A surface rich in proline and glycine poses a chemical problem: it offers few side chains to pair with, so a binder must make use of nonpolar rings, exposed backbone and scattered charges. This site on an AcVLRF1 family peptidyl-tRNA hydrolase was such a surface. All structures and outcomes described here were computed, not measured.

Target sequence: MTTGSSEPSPSLESGGSSGSSGSAGSSGSAGGVAKAVHIPPERLARWLDNFATRHGETTYDAQPAVVTVHAADGAIARIDVPFGPLEDLSREGLIAHVLTDRRLGILLVRRGGYGAGVFHGLKLIDSKVGSRHVQGKTKAGGWSQQRFARRREGQARVAFEAAAEAAVRILLPHARQLDALICGGDRTAVDGVLLDPRLKAFPPLVQGPFLAVPDPRQKVLEQAGLEARALRIDLTEPS

Starting nanobody: QVQLVESGGGLVQPGRSLRLSCAASGYIFSVNTTAWYRQAPGKQRELVASIKSDGSTIYADSVKGRFTISRDNGKNTVYLQMNSLKPEDTAVYYCNVGRNYYWGQGTQVTVSS

Here is the predicted structure of the unmutated complex.
């Protein structure tokens, strides 16, 4: 949570995408002294101004997938371009790019619950959340059913049937209009749900970051929609 | 469930070539964007090259003309051909799918005499 211009660069939103595999070496994905912050796209312009005020004059190396900002005191801000590529390779182009309203799917799956949602910009279009429990389809031997699904070419997703049903109901009607699907929760559970044949349109839409979320409730899903739009900025301070 | 395995790293002299491979188990790899990143000691990780499922590519300026990314969807593998290697290319190279969705463990490339 960045609060305007007063907390731009040293502010650490610890726990950025510190997911499972890519972060094995703790800051390994981010490098030595680099820290990560997450800001809403609406705050980017002010954040960049504050970075320049704090660290001195800045220059921009803008590339389609990443924009690197070099400050006079040696500080560096590396900004991953979400929903790339960036076409206008400039500060102004980056700001306009991240402010574009996009239609995003959200899929959160954990053992304690699930959520699916569709956002257009900041507006929630449709959603469903639910708790983990075995529905009536388990009266035919739930764990036997799960075992067979696990043997069939990695279709272990059967254990999350309620989550898959929610994804079908909420996401599938929007599949052709979605710009991306952002996922979170338990990576194995999410990947299992995405193996469902009814959801075959969604794996190509998947983008990171993978969101670290508690068991999904409506408020968690709504927050995930905001986090899906946030920018990750990797900061290297002057030594 | 999904695993990304990088290979092809090693120690080579300047001016030589290496070919990195990133093999994946899982179908998300073949239908999503795949990229190579690298990280030198004490540096931030940086994008080297990316390739979309439609074959379109992006390269970092520092490697344009020397490196080529390609993919073989039949083998679920993405390659990075690295020609005219320089000591500055020394880094751990990471495979990435879905822009931060999955990361491999990395493979070391060292360019020195």
């Amino acid at each position: 949570m960045t609060t305007g211009s007063s907390e731009p660069s040293p502010s650490l939103e610890s726990g950025g995408s510190s997911g499972s595999s890519g972060s094995a070496g703790s800051s390994g994905s981010a490098g030595g002294v680099a820290k990560a912050v997450h800001i809403p796209p609406e705050r980017l312009a002010r954040w960049l101004d504050n970075f320049a005020t704090r660290h001195g004059e800045t220059t921009y190396d803008a590339q389609p997938a990443v924009v690197t900002v070099h400050a006079a005191d040696g500080a560096i801000a590396r900004i991953d371009v979400p929903f790339g590529p960036l076409e206008d390779l400039s500060r102004e182009g980056l700001i306009a790019h991240v402010l574009t309203d996009r239609r995003l799917g959200i899929l959160l799956v954990r053992r304690g619950g699930y959520g699916a949602g569709v956002f257009h910009g900041l507006k929630l279009i449709d959603s469903k959340v639910g708790s983990r429990h075995v529905q009536g389809k388990t009266k035919a031997g739930g764990w036997s059913q799960q075992r067979f699904a696990r043997r069939r070419e990695g279709q272990a997703r059967v254990a999350f049937e309620a989550a898959a049903e929610a994804a079908v109901r909420i996401l599938l009607p929007h599949a052709r209009q979605l710009d991306a699907l952002i996922c979170g929760g338990d990576r194995t559970a999410v990947d299992g749900v995405l193996l469902d044949p009814r959801l075959k349109a969604f794996p190509p839409l998947v983008q990171g970051p993978f969101l670290a979320v508690p068991d999904p409730r409506q408020k968690v899903l709504e927050q995930a929609g905001l986090e899906a739009r946030a920018l990750r900025i990797d900061l290297t301070e002057p030594s | 469930q999904v695993q990304l395995v990088e290979s092809g790293g090693g120690l080579v002299q300047p001016g030589r070539s290496l070919r990195l491979s990133c093999a994946a188990s899982g179908y998300i790899f073949s239908v999503n964007t795949t990229a190579w990143y690298r990280q030198a000691p004490g540096k931030q990780r940086e994008l080297v090259a990316s390739i979309k499922s439609d074959g379109s590519t992006i390269y970092a300026d520092s490697v344009k003309g020397r490196f080529t990314i390609s993919r073989d969807n039949g083998k679920n593998t993405v390659y990075l051909q690295m020609n005219s290697l320089k000591p500055e290319d020394t880094a751990v190279y990471y495979c990435n799918v879905g822009r931060n969705y999955y990361w491999g463990q990395g493979t070391q490339v060292t360019v020195s005499s």

Numbering is sequential along each chain, without an antibody scheme, and substitutions are always the binder's. Initially, the binder's CDR3 residues G98 and R99 made backbone hydrogen bonds with target G208, while its Y101 and Y102 hydrogen-bonded to target D191. CDR1 lay against target L195, P203 and P204.

The predicted verdict on K52W in CDR2, with G98H and R99Y, was greatly reduced binding. Binder K52 had only grazed target P85, whereas the other two residues had paired with target G208. The variant could not be placed reliably, and no single substitution could be blamed.

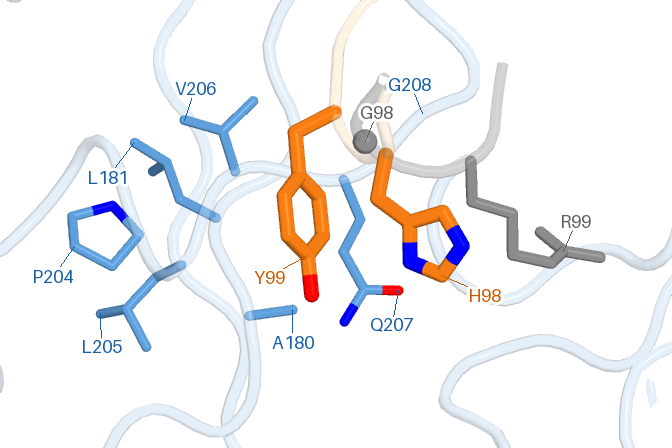
R99Y and G98H overlaid on the earlier pose near target V206, Q207 and G208, with old side chains gray, new ones orange and target residues blue. These views use one predicted model apiece and draw its polar contacts as dashes; the discussion ignores those that don't recur across predictions.

Applied to the starting design, I28T in CDR1, S53G in CDR2 and R99Y favored predicted binding and were carried forward. Tyrosine kept the backbone bond to target G208 and added contact with G84 and Q207, while binder T28 and G53 had no steady partners. The pose shifted, bringing binder L47 against target A65 and binder I58 against target P85. The gain belonged to the combination.

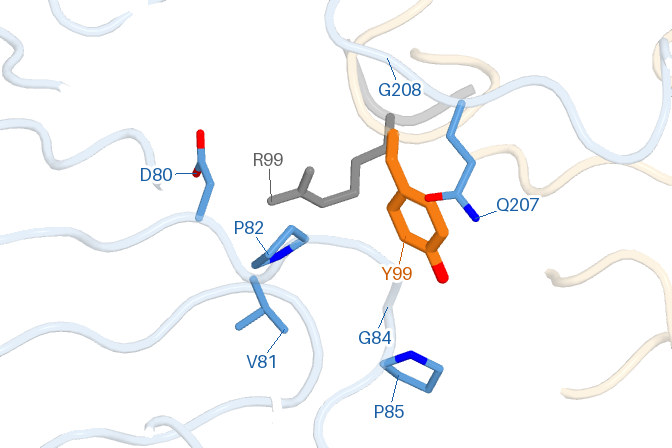
R99Y beside target G84, Q207 and G208.

The model suggested that K52S, Y99Q and Y102A left affinity far lower than in the best design so far. They removed both the ring against target G84 and Q207 and the side chain bonded to target D191. Either loss may have mattered, but no dependable pose emerged.

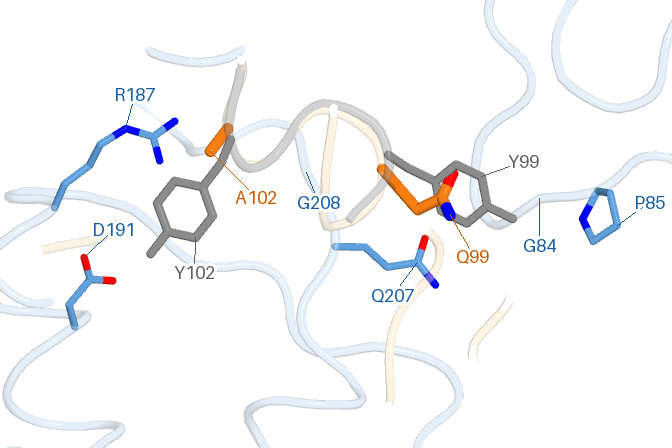
Y99Q and Y102A overlaid on the earlier pose near target G84, D191 and Q207.

Predicted affinity following G98N alone turned out far lower. Glycine had paired with the backbone of target G208, and with asparagine the binder's placement became uncertain. Glycine allows close approach and unusual backbone angles, either of which this pairing may have needed.

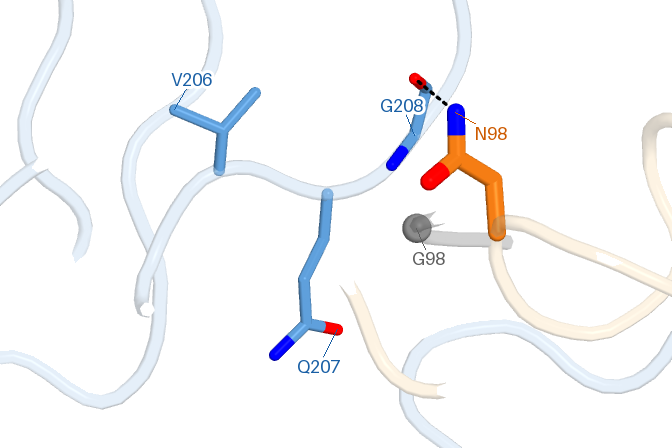
G98N beside target V206, Q207 and G208.

Next came the reversion T28I, which enhanced modelled binding and was kept. Threonine had lacked a steady partner, whereas isoleucine rested against target P203 in a shifted pose. A hydrocarbon side chain plausibly suited the proline ring better than a hydroxyl-bearing one.

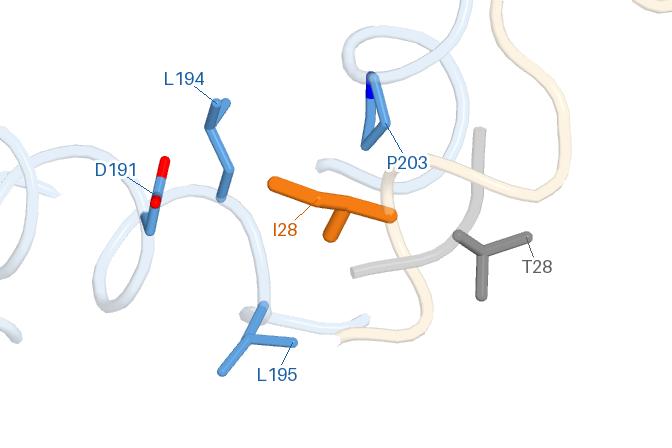
T28I near target L194, L195 and P203.

Together, K52L, Y99Q and Y102W greatly weakened predicted binding. Leucine met target P85, and glutamine bonded to the backbones of target G84 and G208, but the tyrosine's broad packing across target A65, V81, G84 and P85 disappeared. Tryptophan touched target V206 instead of R187 and D191. The new contacts apparently did not repay those lost.

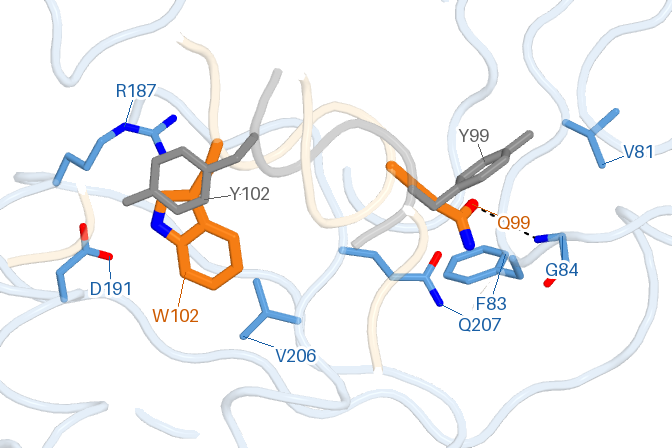
Y99Q and Y102W with target G84, R187, D191 and V206.

The computed verdict on I28V, V31I and Y101A was sharply reduced binding. The CDR1 residues had touched target P203 and P204, while binder Y101 had lain against target C183, V206, Q207, G208 and F210. Losing that ring was a likely cause, though it was not isolated and the variant had no trustworthy pose.

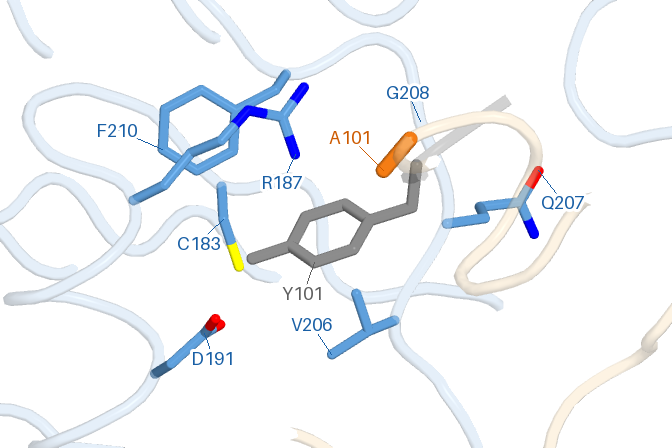
Y101A overlaid on the earlier pose among target C183, V206 and F210.

Applied to the best design so far, I28M, G98S and Y102F strongly disfavored predicted binding. They altered the side chain against target P203, replaced the glycine at target G208 and deleted the hydroxyl available to target D191. With placement uncertain, these effects could not be separated.

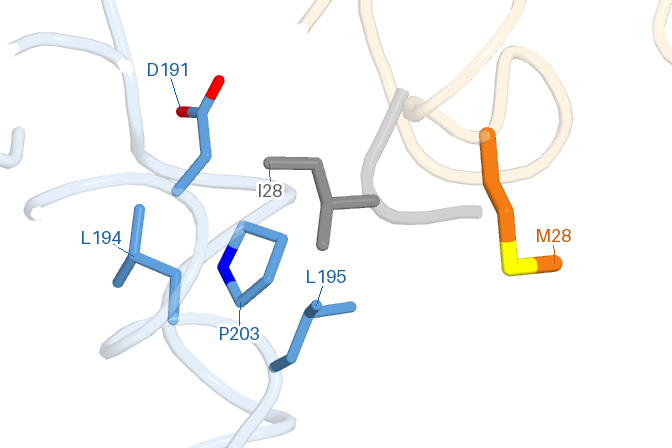
I28M overlaid on the earlier pose near target L194, L195 and P203.

The model suggested that Y99E left affinity far lower than before. Tyrosine had covered target A65, V81, G84 and P85 and bonded to the V81 backbone, while glutamate gave no reliable pose. Burying a carboxylate against this uncharged patch would probably be costly.

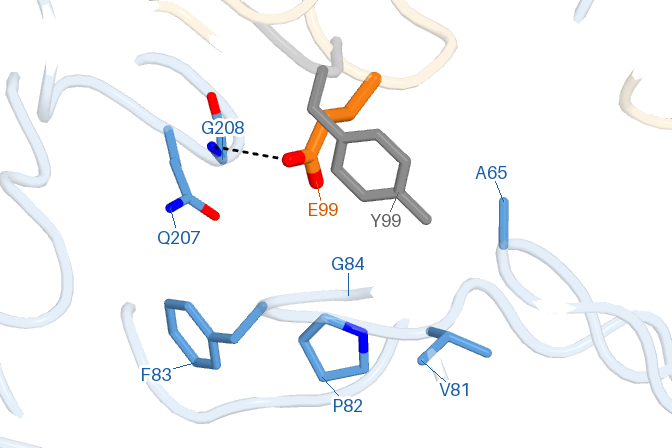
Y99E beside target A65, V81 and G84.

Predicted affinity following T33Y in CDR1 turned out far higher, and the substitution was retained. Threonine had made no steady contact, but tyrosine reached target P85. Aromatic faces pair well with proline rings, which may explain the gain even though the shifted pose cost binder N32 its hydrogen bonds to the backbone of target P203 and V206.

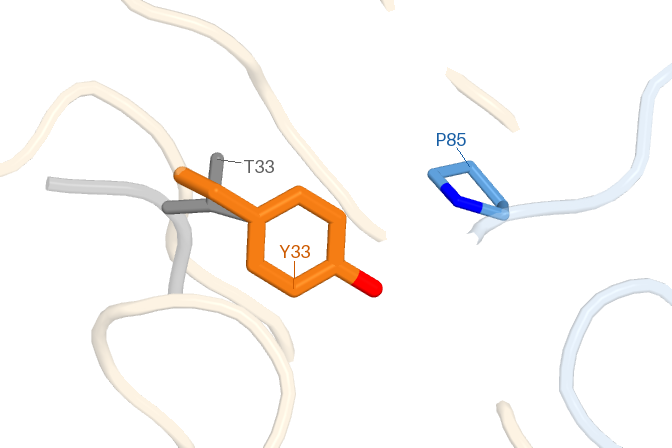
T33Y beside target P85.

Next came G98L, which greatly diminished modelled binding. Leucine kept the backbone bond to target G208 and touched V206, yet the pose moved and binder Y27 lost target D191 and L194. Accommodating a side chain here seemed to cost contacts elsewhere.

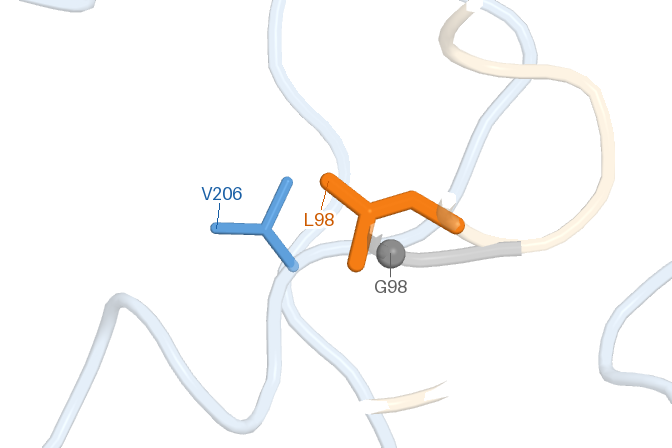
G98L beside target V206.

Together, S30T, V31N and G98E greatly weakened predicted binding. The two CDR1 positions lost their faint contacts around target P203 and P204. Glutamate gave up target G208 and formed a salt bridge with target R232 in a different pose, so an attractive new pair came with the loss of the established arrangement.

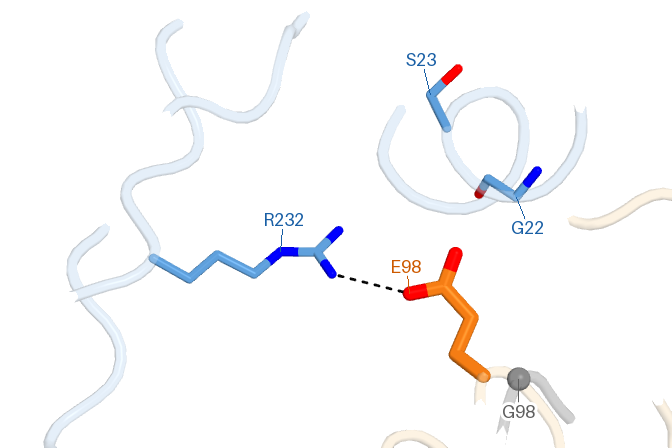
G98E near target G22, S23 and R232, with the old binder overlaid on the new pose.

The predicted verdict on V31I was essentially unchanged binding. Valine had brushed target P203, P204 and V206, and the slightly larger isoleucine settled against V206. That firmer contact brought no clear benefit, and the variant was set aside.

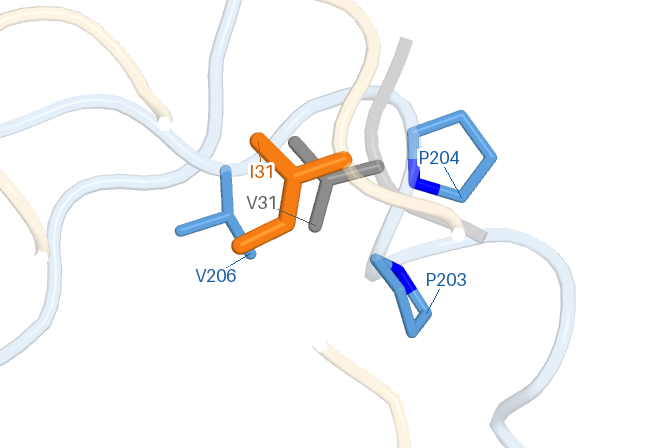
V31I beside target P203, P204 and V206.

Applied to the best design so far, G98I disfavored predicted binding. Isoleucine touched target V206 but lost the backbone bond to G208. As the pose shifted, binder F29 replaced binder Y27 against target D191 and L194 and also met P203, perhaps explaining why this loss was milder than with other replacements of the glycine.

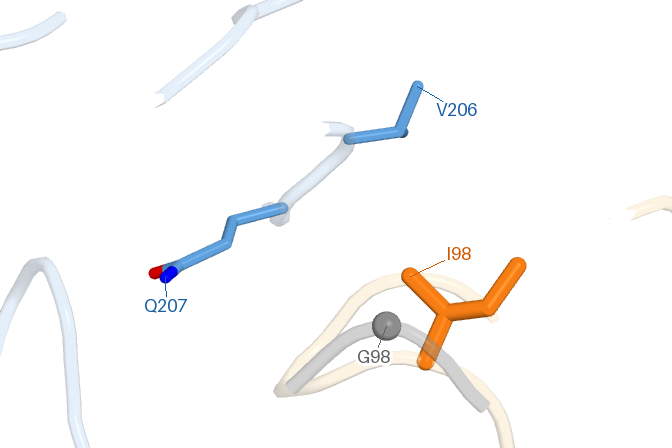
G98I beside target V206 and Q207.

The model suggested that Y101G left affinity far lower than before. Without the ring that had spanned target C183, V206, Q207, G208 and F210, no credible pose was found. This isolated the tyrosine's importance, probably for packing, although glycine's flexibility may also have contributed.

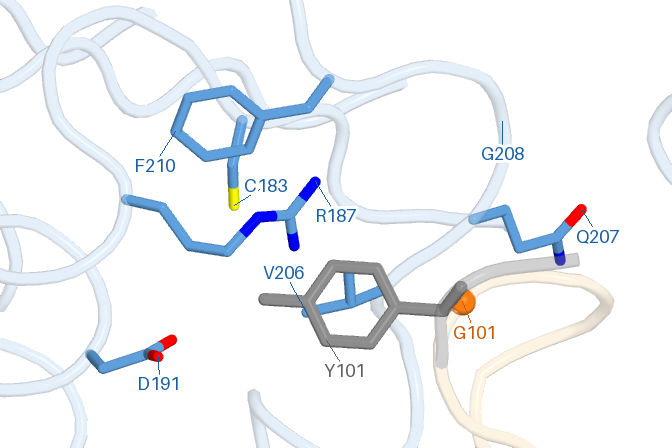
Y101G among target C183, V206, Q207 and F210.

Computed affinity following Y99M turned out about the same, and tyrosine stayed. Methionine kept the backbone bond to target G208 and lay against A65 and G84. The bond to target V81 vanished, as did packing by binder Y33, Y37 and L47. A large nonpolar side chain seemed sufficient, though the contacts did not explain why those losses were tolerated.

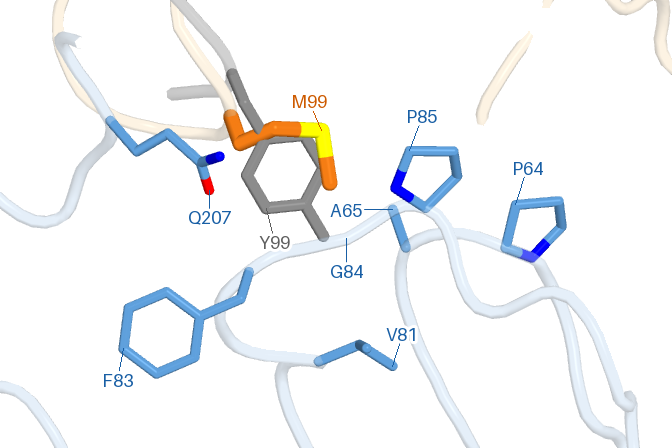
Y99M beside target A65, V81 and G84.

Next came I28L, S30N and V31I, which together enhanced modelled binding and were kept. Binder position 28, by now without a steady partner, gained none, and binder N30 only skimmed target P203 and P204, as serine had. Binder I31 met target V206 in a shifted pose. Since V31I alone had been neutral, the gain presumably involved its neighbors, but their contacts did not explain it.

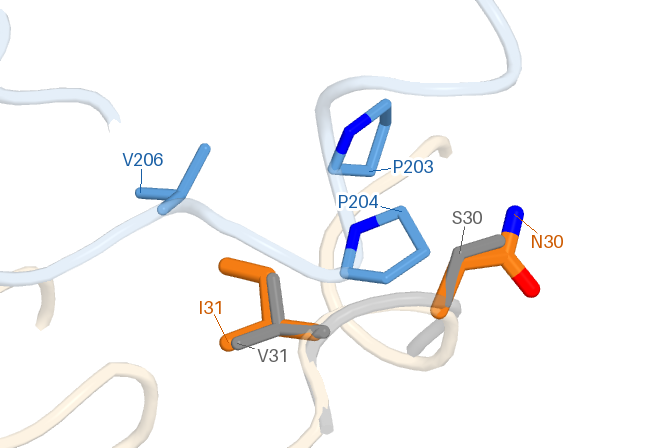
V31I and S30N beside target P203, P204 and V206.

That variant was the best overall, with far better predicted binding than the start and a confidently modelled interface. It carried I28L, S30N, V31I, T33Y, S53G and R99Y.

Final sequence: QVQLVESGGGLVQPGRSLRLSCAASGYLFNINYTAWYRQAPGKQRELVASIKGDGSTIYADSVKGRFTISRDNGKNTVYLQMNSLKPEDTAVYYCNVGYNYYWGQGTQVTVSS

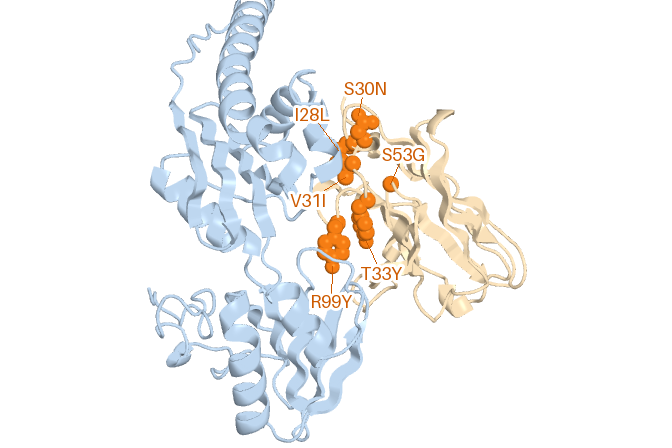
The whole final complex, with the target pale blue, the binder pale orange and side chains that differ from the start as orange spheres.

For this target, the predictions favored a CDR3 that paired its backbone with target G208, with glycine at binder position 98. Position 99 suited a large, mostly nonpolar side chain, tyrosine or methionine, near target G84, and position 101 suited tyrosine against target C183, V206 and F210. Tyrosine at binder position 33, facing target P85, gave the largest predicted gain. Binder Y27 on the target's D191 helix and binder Y102 beside target R187 looked worth keeping, although neither was tested alone.

The predictions argued against any of the side chains tried at 98, a negative charge at 99 and removal of the ring at 101. They also argued against judging a substitution by its own new contact, which could come at the expense of the rest of the interface.